# Substitutions in a minibinder for a thioesterase domain-containing protein

The target is a thioesterase domain-containing protein from Pseudomonadota.

Target sequence: MKADERHLNPLGGVHGGFAATVLDSVTGCAVHSMLEAGVGYGTIDLNIKMCRPIPQNVELLATGNVINLSKNLGISEGKIVDENGKIYAYASATCMIIRK

Starting binder: SNTFPFRMIVFPYEFTAEEWEEIRRIFHEVFRENGGEPSDEVMKEWLRRVLEKFGKAPFRLVKDGKIIFPPDQ

The predicted pose of the binder on its target:
Amino acid sequence: MKADERHLNPLGGVHGGFAATVLDSVTGCAVHSMLEAGVGYGTIDLNIKMCRPIPQNVELLATGNVINLSKNLGISEGKIVDENGKIYAYASATCMIIRK
Amino acid sequence: SNTFPFRMIVFPYEFTAEEWEEIRRIFHEVFRENGGEPSDEVMKEWLRRVLEKFGKAPFRLVKDGKIIFPPDQ
Repeated sequence: MKADERHLNPLGGVHGGFAATVLDSVTGCAVHSMLEAGVGYGTIDLNIKMCRPIPQNVELLATGNVINLSKNLGISEGKIVDENGKIYAYASATCMIIRK
Repeated sequence: SNTFPFRMIVFPYEFTAEEWEEIRRIFHEVFRENGGEPSDEVMKEWLRRVLEKFGKAPFRLVKDGKIIFPPDQ
């Protein structure tokens, strides 16, 4: 589970787990938002960069966006920013698209 | 649409690595139960289950400058 290990190591502790959880959500959801309901995805790689300590009690925006979508593979990026556009965390994700 | 955004206000609650894994599993469970369609309702249900299970949630969900989870008391 290499992606999980990377989730746990950056900057340590609570903020790393928070960023991984949020960025996993937005990167995966961005890929799926381009797919039909019922089509699945699985994240096979999530690479996270902690750019700044994530502030508490501040409104932040988490955004995922698709970079490339092919038949079986989705590439997406995610970021956590504040209202001034300052980037706190960034991720790139590779998602396998699962069709039944 | 090729994007998925949401706004949040982070709380200083701590979760263990194992708890973060469970929070992520809950998200994927809620997401699948809702037909794989991301929405405000999926995000709220996710955080509701996290709150129910752990007694705390890692952030408040915000939309249009208003807190939409947790709901008003």

Every structure described here, and every gain, loss or tie, is a computed estimate rather than a measurement.

## 1. Phe6Arg

The binder's Phe6, in its first strand, rests against the target's Val22, Val26 and Ala62 and forms a backbone hydrogen bond with Ala62. What happens when arginine takes its place?

The variant ranks far lower, so the starting design remains the incumbent, the best design so far. Arg6 keeps the backbone bond but none of the side-chain packing. A charged group is probably a poor match for this nonpolar patch.

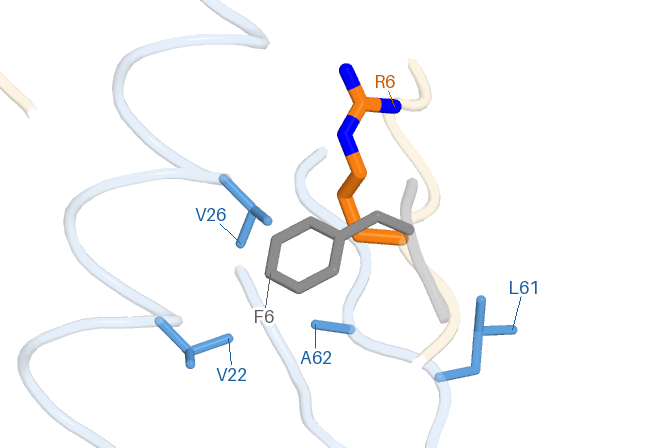
Phe6Arg beside the target's Val22, Val26, Leu61 and Ala62, with the old side chain gray, the new one orange and target residues blue. The close-ups each come from a single predicted structure, whose polar contacts are dashed; the text goes by what most predictions agree on, which may be fewer bonds.

## 2. Val10Leu

Farther along that strand, Val10 touches the target's Phe18 and Gln56, and its backbone bonds to Asn57. How does leucine, one carbon larger, compare?

It is far inferior by the score. Leu10 touches the target's Phe18 and Ile54, but the bond to Asn57 disappears, and the binder's Thr3, Phe4 and Phe6 each lose some packing. Leucine's shape may disturb the way the strand lies along the target.

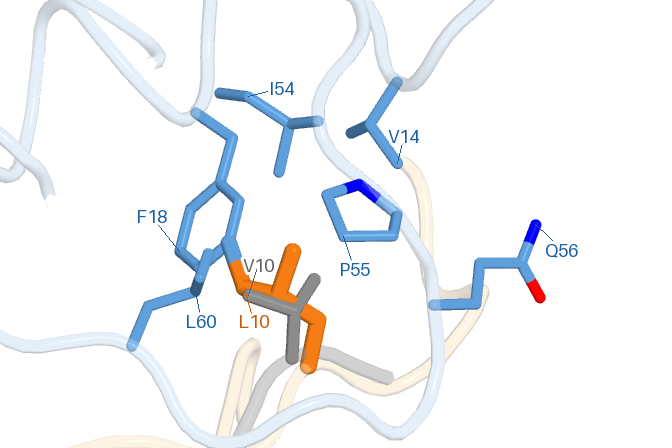
Val10Leu among the target's Val14, Phe18, Ile54, Pro55, Gln56 and Leu60.

## 3. Phe11Gly

The binder's Phe11 sits in a loop and has no consistent contact with the target. What is the effect of removing its side chain?

The substitution is predicted to be beneficial, and this variant becomes the incumbent. Gly11 only grazes the target's Gln56, and small gains and losses elsewhere offer no clear explanation. Glycine may let the chain turn more easily as it leaves the strand.

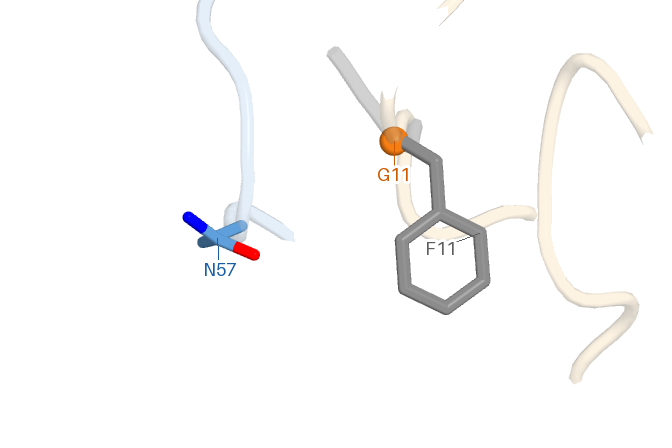
Phe11Gly near the target's Asn57.

## 4. Phe59Leu

In the binder's second strand, Phe59 lies against the target's Phe18. How does leucine fare in that role?

It underperforms in silico and is not kept. Leu59 still reaches Phe18, while the binder's Thr3 loses touch with the target's Gly64. The contacts say little about the cause, though an aromatic ring may cover Phe18 better than a smaller aliphatic group.

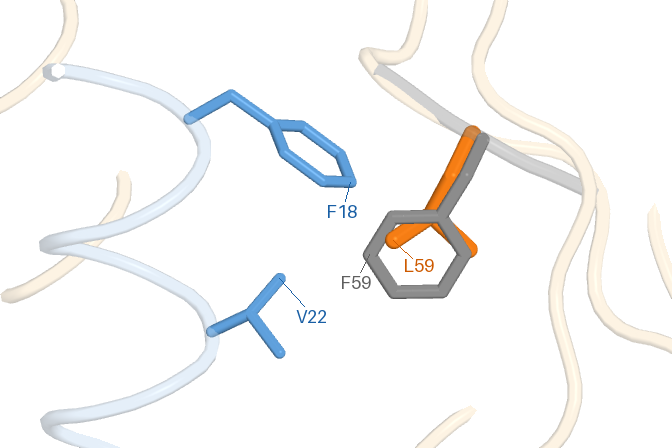
Phe59Leu with the target's Phe18 and Val22.

## 5. Arg24Gln

Arg24, on the binder's first helix, hydrogen bonds to the target's Thr21 and leans against both Thr21 and Asp24. What follows from a change to glutamine?

The variant ranks lower than the incumbent. Gln24 still touches Thr21 but loses the hydrogen bond and the contact with Asp24. Shorter and uncharged, glutamine seems less able to span these polar target residues.

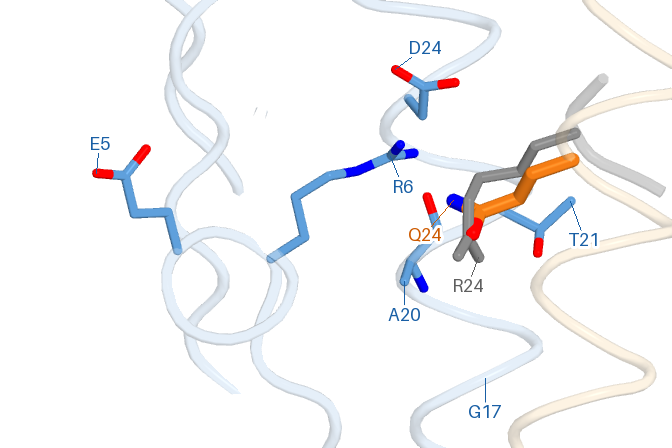
Arg24Gln facing the target's Glu5, Arg6, Gly17, Ala20, Thr21 and Asp24.

## 6. Phe31Met

On the same helix, Phe31 meets the target's Cys29, His32 and Tyr41. Does methionine help or hurt here?

It is expected to help, and the new incumbent carries Phe11Gly + Phe31Met. In this model Met31 touches only Cys29 on the target, so added contact does not explain the gain. A flexible nonpolar chain may settle here more comfortably than a rigid ring.

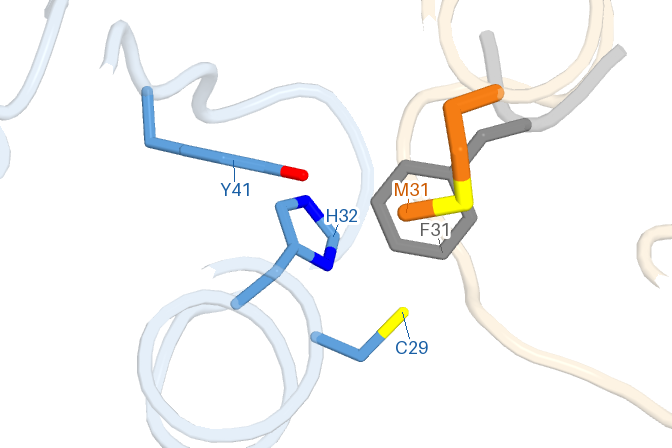
Phe31Met next to the target's Cys29, His32 and Tyr41.

## 7. Phe6Glu

The binder's Phe6 covers the target's Val22, Val26 and Ala62 and pairs with the Ala62 backbone. How does a negative charge do at this position?

Glutamate is predicted to be strongly deleterious and is discarded. The binder can no longer be placed reliably on the target, so there are no new contacts to interpret. With both arginine and glutamate faring so poorly, the likely requirement is a nonpolar side chain that shields this patch from water.

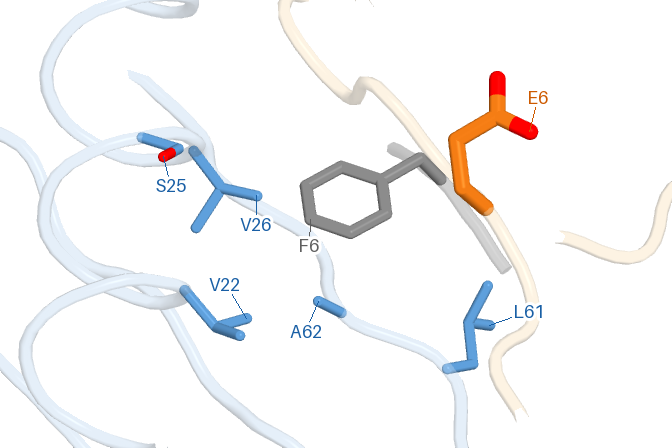
Phe6Glu with the target's Val22, Ser25, Val26, Leu61 and Ala62.

## 8. Arg24His

In the incumbent, the binder's Arg24 bonds to the target's Thr21 and touches Asp24, but it also lies against the like-charged Arg6 of the target. What does histidine make of these surroundings?

This variant is inferior by the score, and arginine stays. His24 touches the target's Met1, Thr21 and Asp24, and its hydrogen bond goes to Asp24 instead of Thr21. Glutamine also gave up the Thr21 bond, which suggests that arginine's reach and charge are worth more than relief from the nearby repulsion.

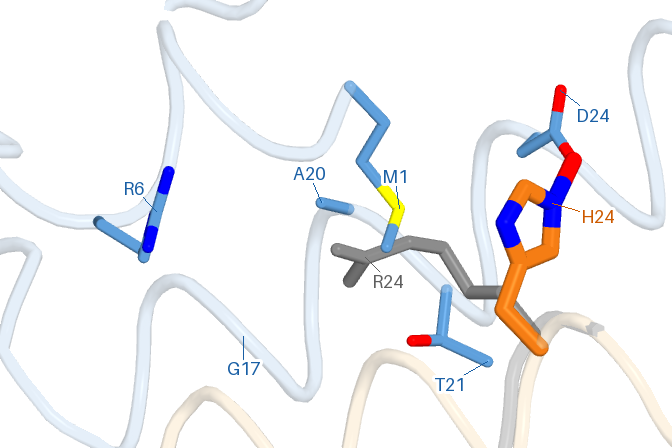
Arg24His amid the target's Met1, Arg6, Gly17, Ala20, Thr21 and Asp24.

## 9. His28Phe

One helical turn along, the binder's His28 hydrogen bonds to the target's Asp24. What if its ring is exchanged for that of phenylalanine?

The variant ranks far below the incumbent. Phe28 rests against Asp24 but has no polar group to bond with it, and the binder's Arg24 loses its bond to the target's Thr21 as well. Covering a carboxylate while removing its partner is probably costly.

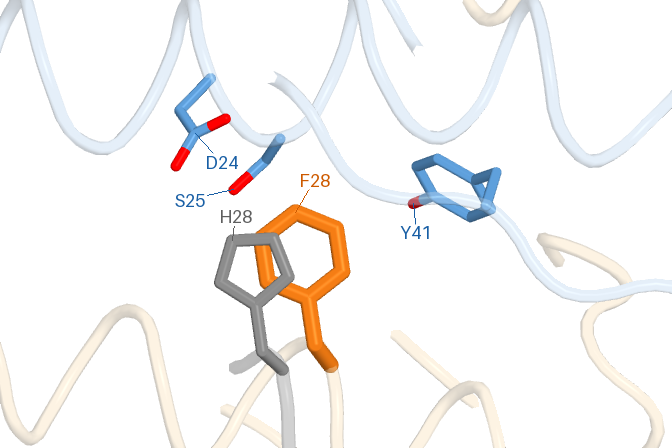
His28Phe near the target's Asp24, Ser25 and Tyr41.

## 10. Pro58Glu

Pro58, in the loop before the binder's second strand, touches the target's Phe18. How does the design respond to glutamate there?

It underperforms badly in silico, leaving the incumbent unchanged. Glu58 makes no lasting contact with the target, and the binder's Met8 and Val10 lose touch with the target's Ile80 and Gln56, respectively. Proline likely offers both a nonpolar surface for Phe18 and a restraint on the loop, and glutamate supplies neither.

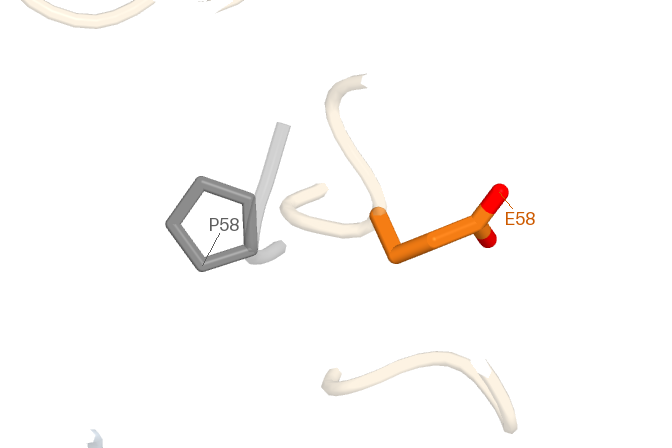
Pro58Glu, with the old binder overlaid on the new pose and no target residue near enough to draw.

## 11. Phe27Ala

From the first helix, the binder's Phe27 lies across the target's Ser25 and Cys29. What comes of trimming it to alanine?

The substitution is expected to hurt considerably and is dropped. Ala27 just brushes Ser25 and no longer reaches Cys29. A methyl group probably leaves a gap where the ring filled the space between the binder's helix and the target's.

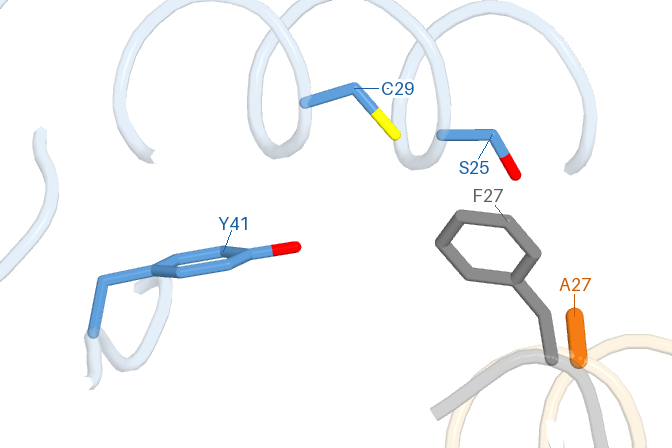
Phe27Ala opposite the target's Ser25, Cys29 and Tyr41.

## 12. Phe15Asn

The binder's Phe15 is a loop residue with no persistent target contact. How does a small polar side chain perform in its place?

Asparagine ranks much lower, so Phe15 is retained. Asn15 only skims the target's Val14. Elsewhere, the binder's Phe6 and Phe27 lose some packing and its Arg24 loses the bond to the target's Thr21, although binder residues Met31 and Pro38 gain contacts. These scattered effects suggest that Phe15 supports the binder's own fold, a role that target contacts cannot confirm.

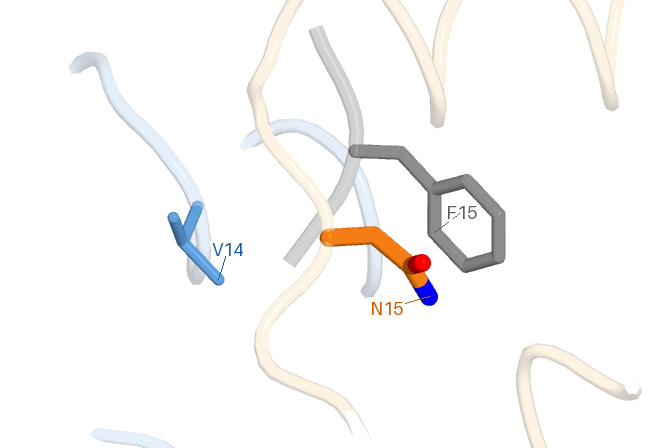
Phe15Asn close to the target's Val14.

## 13. Met8Glu

Met8, in the binder's first strand, nestles among the target's Phe18, Val22, Leu60 and Ile80, with a backbone bond to Leu60. What does glutamate, of similar length, do here?

It is predicted to be highly deleterious and is not carried forward. The modelling yields no trustworthy arrangement of the complex. Burying a carboxylate among these hydrophobic side chains would strip away its water without supplying a partner, which plausibly accounts for the result.

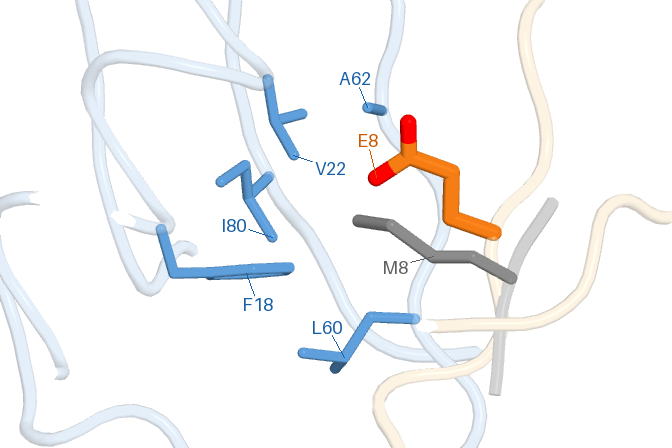
Met8Glu surrounded by the target's Phe18, Val22, Leu60, Ala62 and Ile80.

## 14. Val10Met

In the incumbent's model, Val10 touches the target's Phe18, Ile54, Gln56 and Leu60, and its backbone bonds to Asn57 and Val58. Where does methionine rank?

The substitution is predicted to be roughly neutral, and the incumbent stands. Met10 touches the target's His15, Phe18, Ile54 and Gln56 and keeps the Asn57 bond, while the links to Leu60 and Val58 lapse. Size alone therefore seems not to explain leucine's result. An unbranched chain may adapt to the site while preserving the Asn57 pairing that leucine lost.

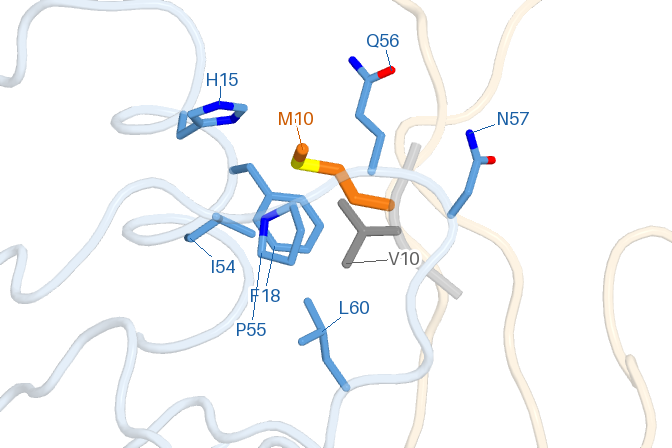
Val10Met with the target's His15, Phe18, Ile54, Pro55, Gln56, Asn57 and Leu60.

## 15. Pro5Asp

Pro5 lies within the binder's first strand, in only light contact with the target's Leu61, Ala62 and Thr63. What is the effect of aspartate?

The variant outperforms the incumbent in silico and replaces it, adding Pro5Asp to Phe11Gly + Phe31Met. Asp5 sits more firmly against Leu61 and Thr63. Proline lacks a backbone NH and fits poorly in a regular strand, so the gain may owe as much to its removal as to aspartate itself. No salt bridge appears at this position.

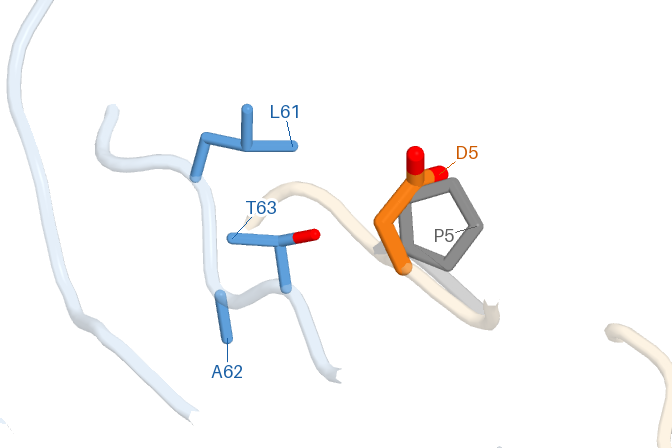
Pro5Asp alongside the target's Leu61, Ala62 and Thr63.

## 16. Val10Asn

The binder's Val10 now contacts the target's Phe18 and Gln56 and keeps its backbone bond to Asn57. How does a polar residue of similar size compare?

Asparagine is inferior by the score and is not adopted. Asn10 retains the Asn57 bond and adds a backbone-mediated bond with Gln56, but it loses Phe18. The binder shifts, gaining contacts at Phe6 and Met8 while loosening at Asn2 and Thr3. Taken with leucine and methionine, this suggests that the position needs both nonpolar contact with Phe18 and intact backbone pairing.

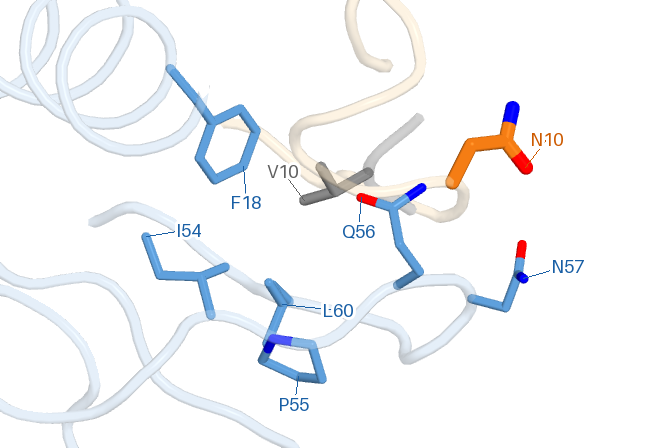
Val10Asn beside the target's Phe18, Ile54, Pro55, Gln56, Asn57 and Leu60.

## What the predictions favor

The best design overall is Pro5Asp + Phe11Gly + Phe31Met. It ranks far higher than the start, and its interface is predicted with confidence.

Final binder: SNTFDFRMIVGPYEFTAEEWEEIRRIFHEVMRENGGEPSDEVMKEWLRRVLEKFGKAPFRLVKDGKIIFPPDQ

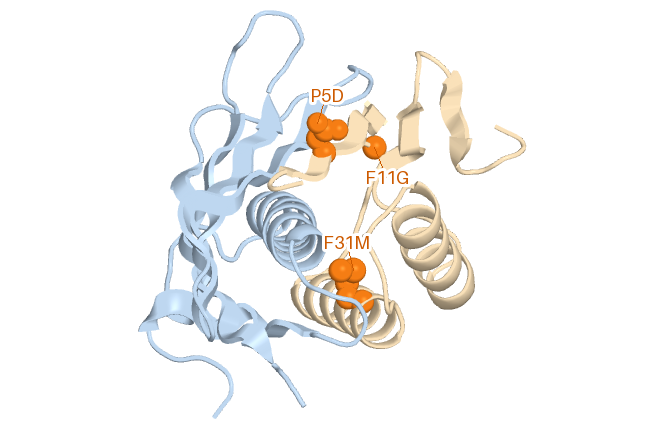
The whole final complex, with the target pale blue, the binder pale orange and the side chains that differ from the start as orange spheres.

The predictions favor a binder strand that pairs its backbone with the target's Gly64, Ala62, Leu60 and Asn57. The binder's Phe4, Phe6, Met8 and Val10 lay nonpolar side chains on the target's Phe18, Val22, Val26 and their neighbors, while its Arg7 forms a salt bridge with the target's Glu59. Phe4 and Arg7 are not tested by substitution. Position 10 suits valine or methionine, aspartate is preferred to proline at 5, and glycine to phenylalanine at 11.

On the binder's first helix, the models favor a long, positive Arg24 and a hydrogen-bonding His28 near the target's Thr21 and Asp24. Around the target's Cys29, they favor the binder's bulky Phe27 and flexible Met31. The target's Phe18 is best served, among the residues tried, by Pro58 and an aromatic Phe59.

The changes to avoid, by these predictions, are charge at binder positions 6, 8 or 58, leucine or asparagine at 10, shorter side chains at 24 or 27, and a nonpolar ring at 28. Phe15 is also worth keeping, even though it has no steady contact with the target.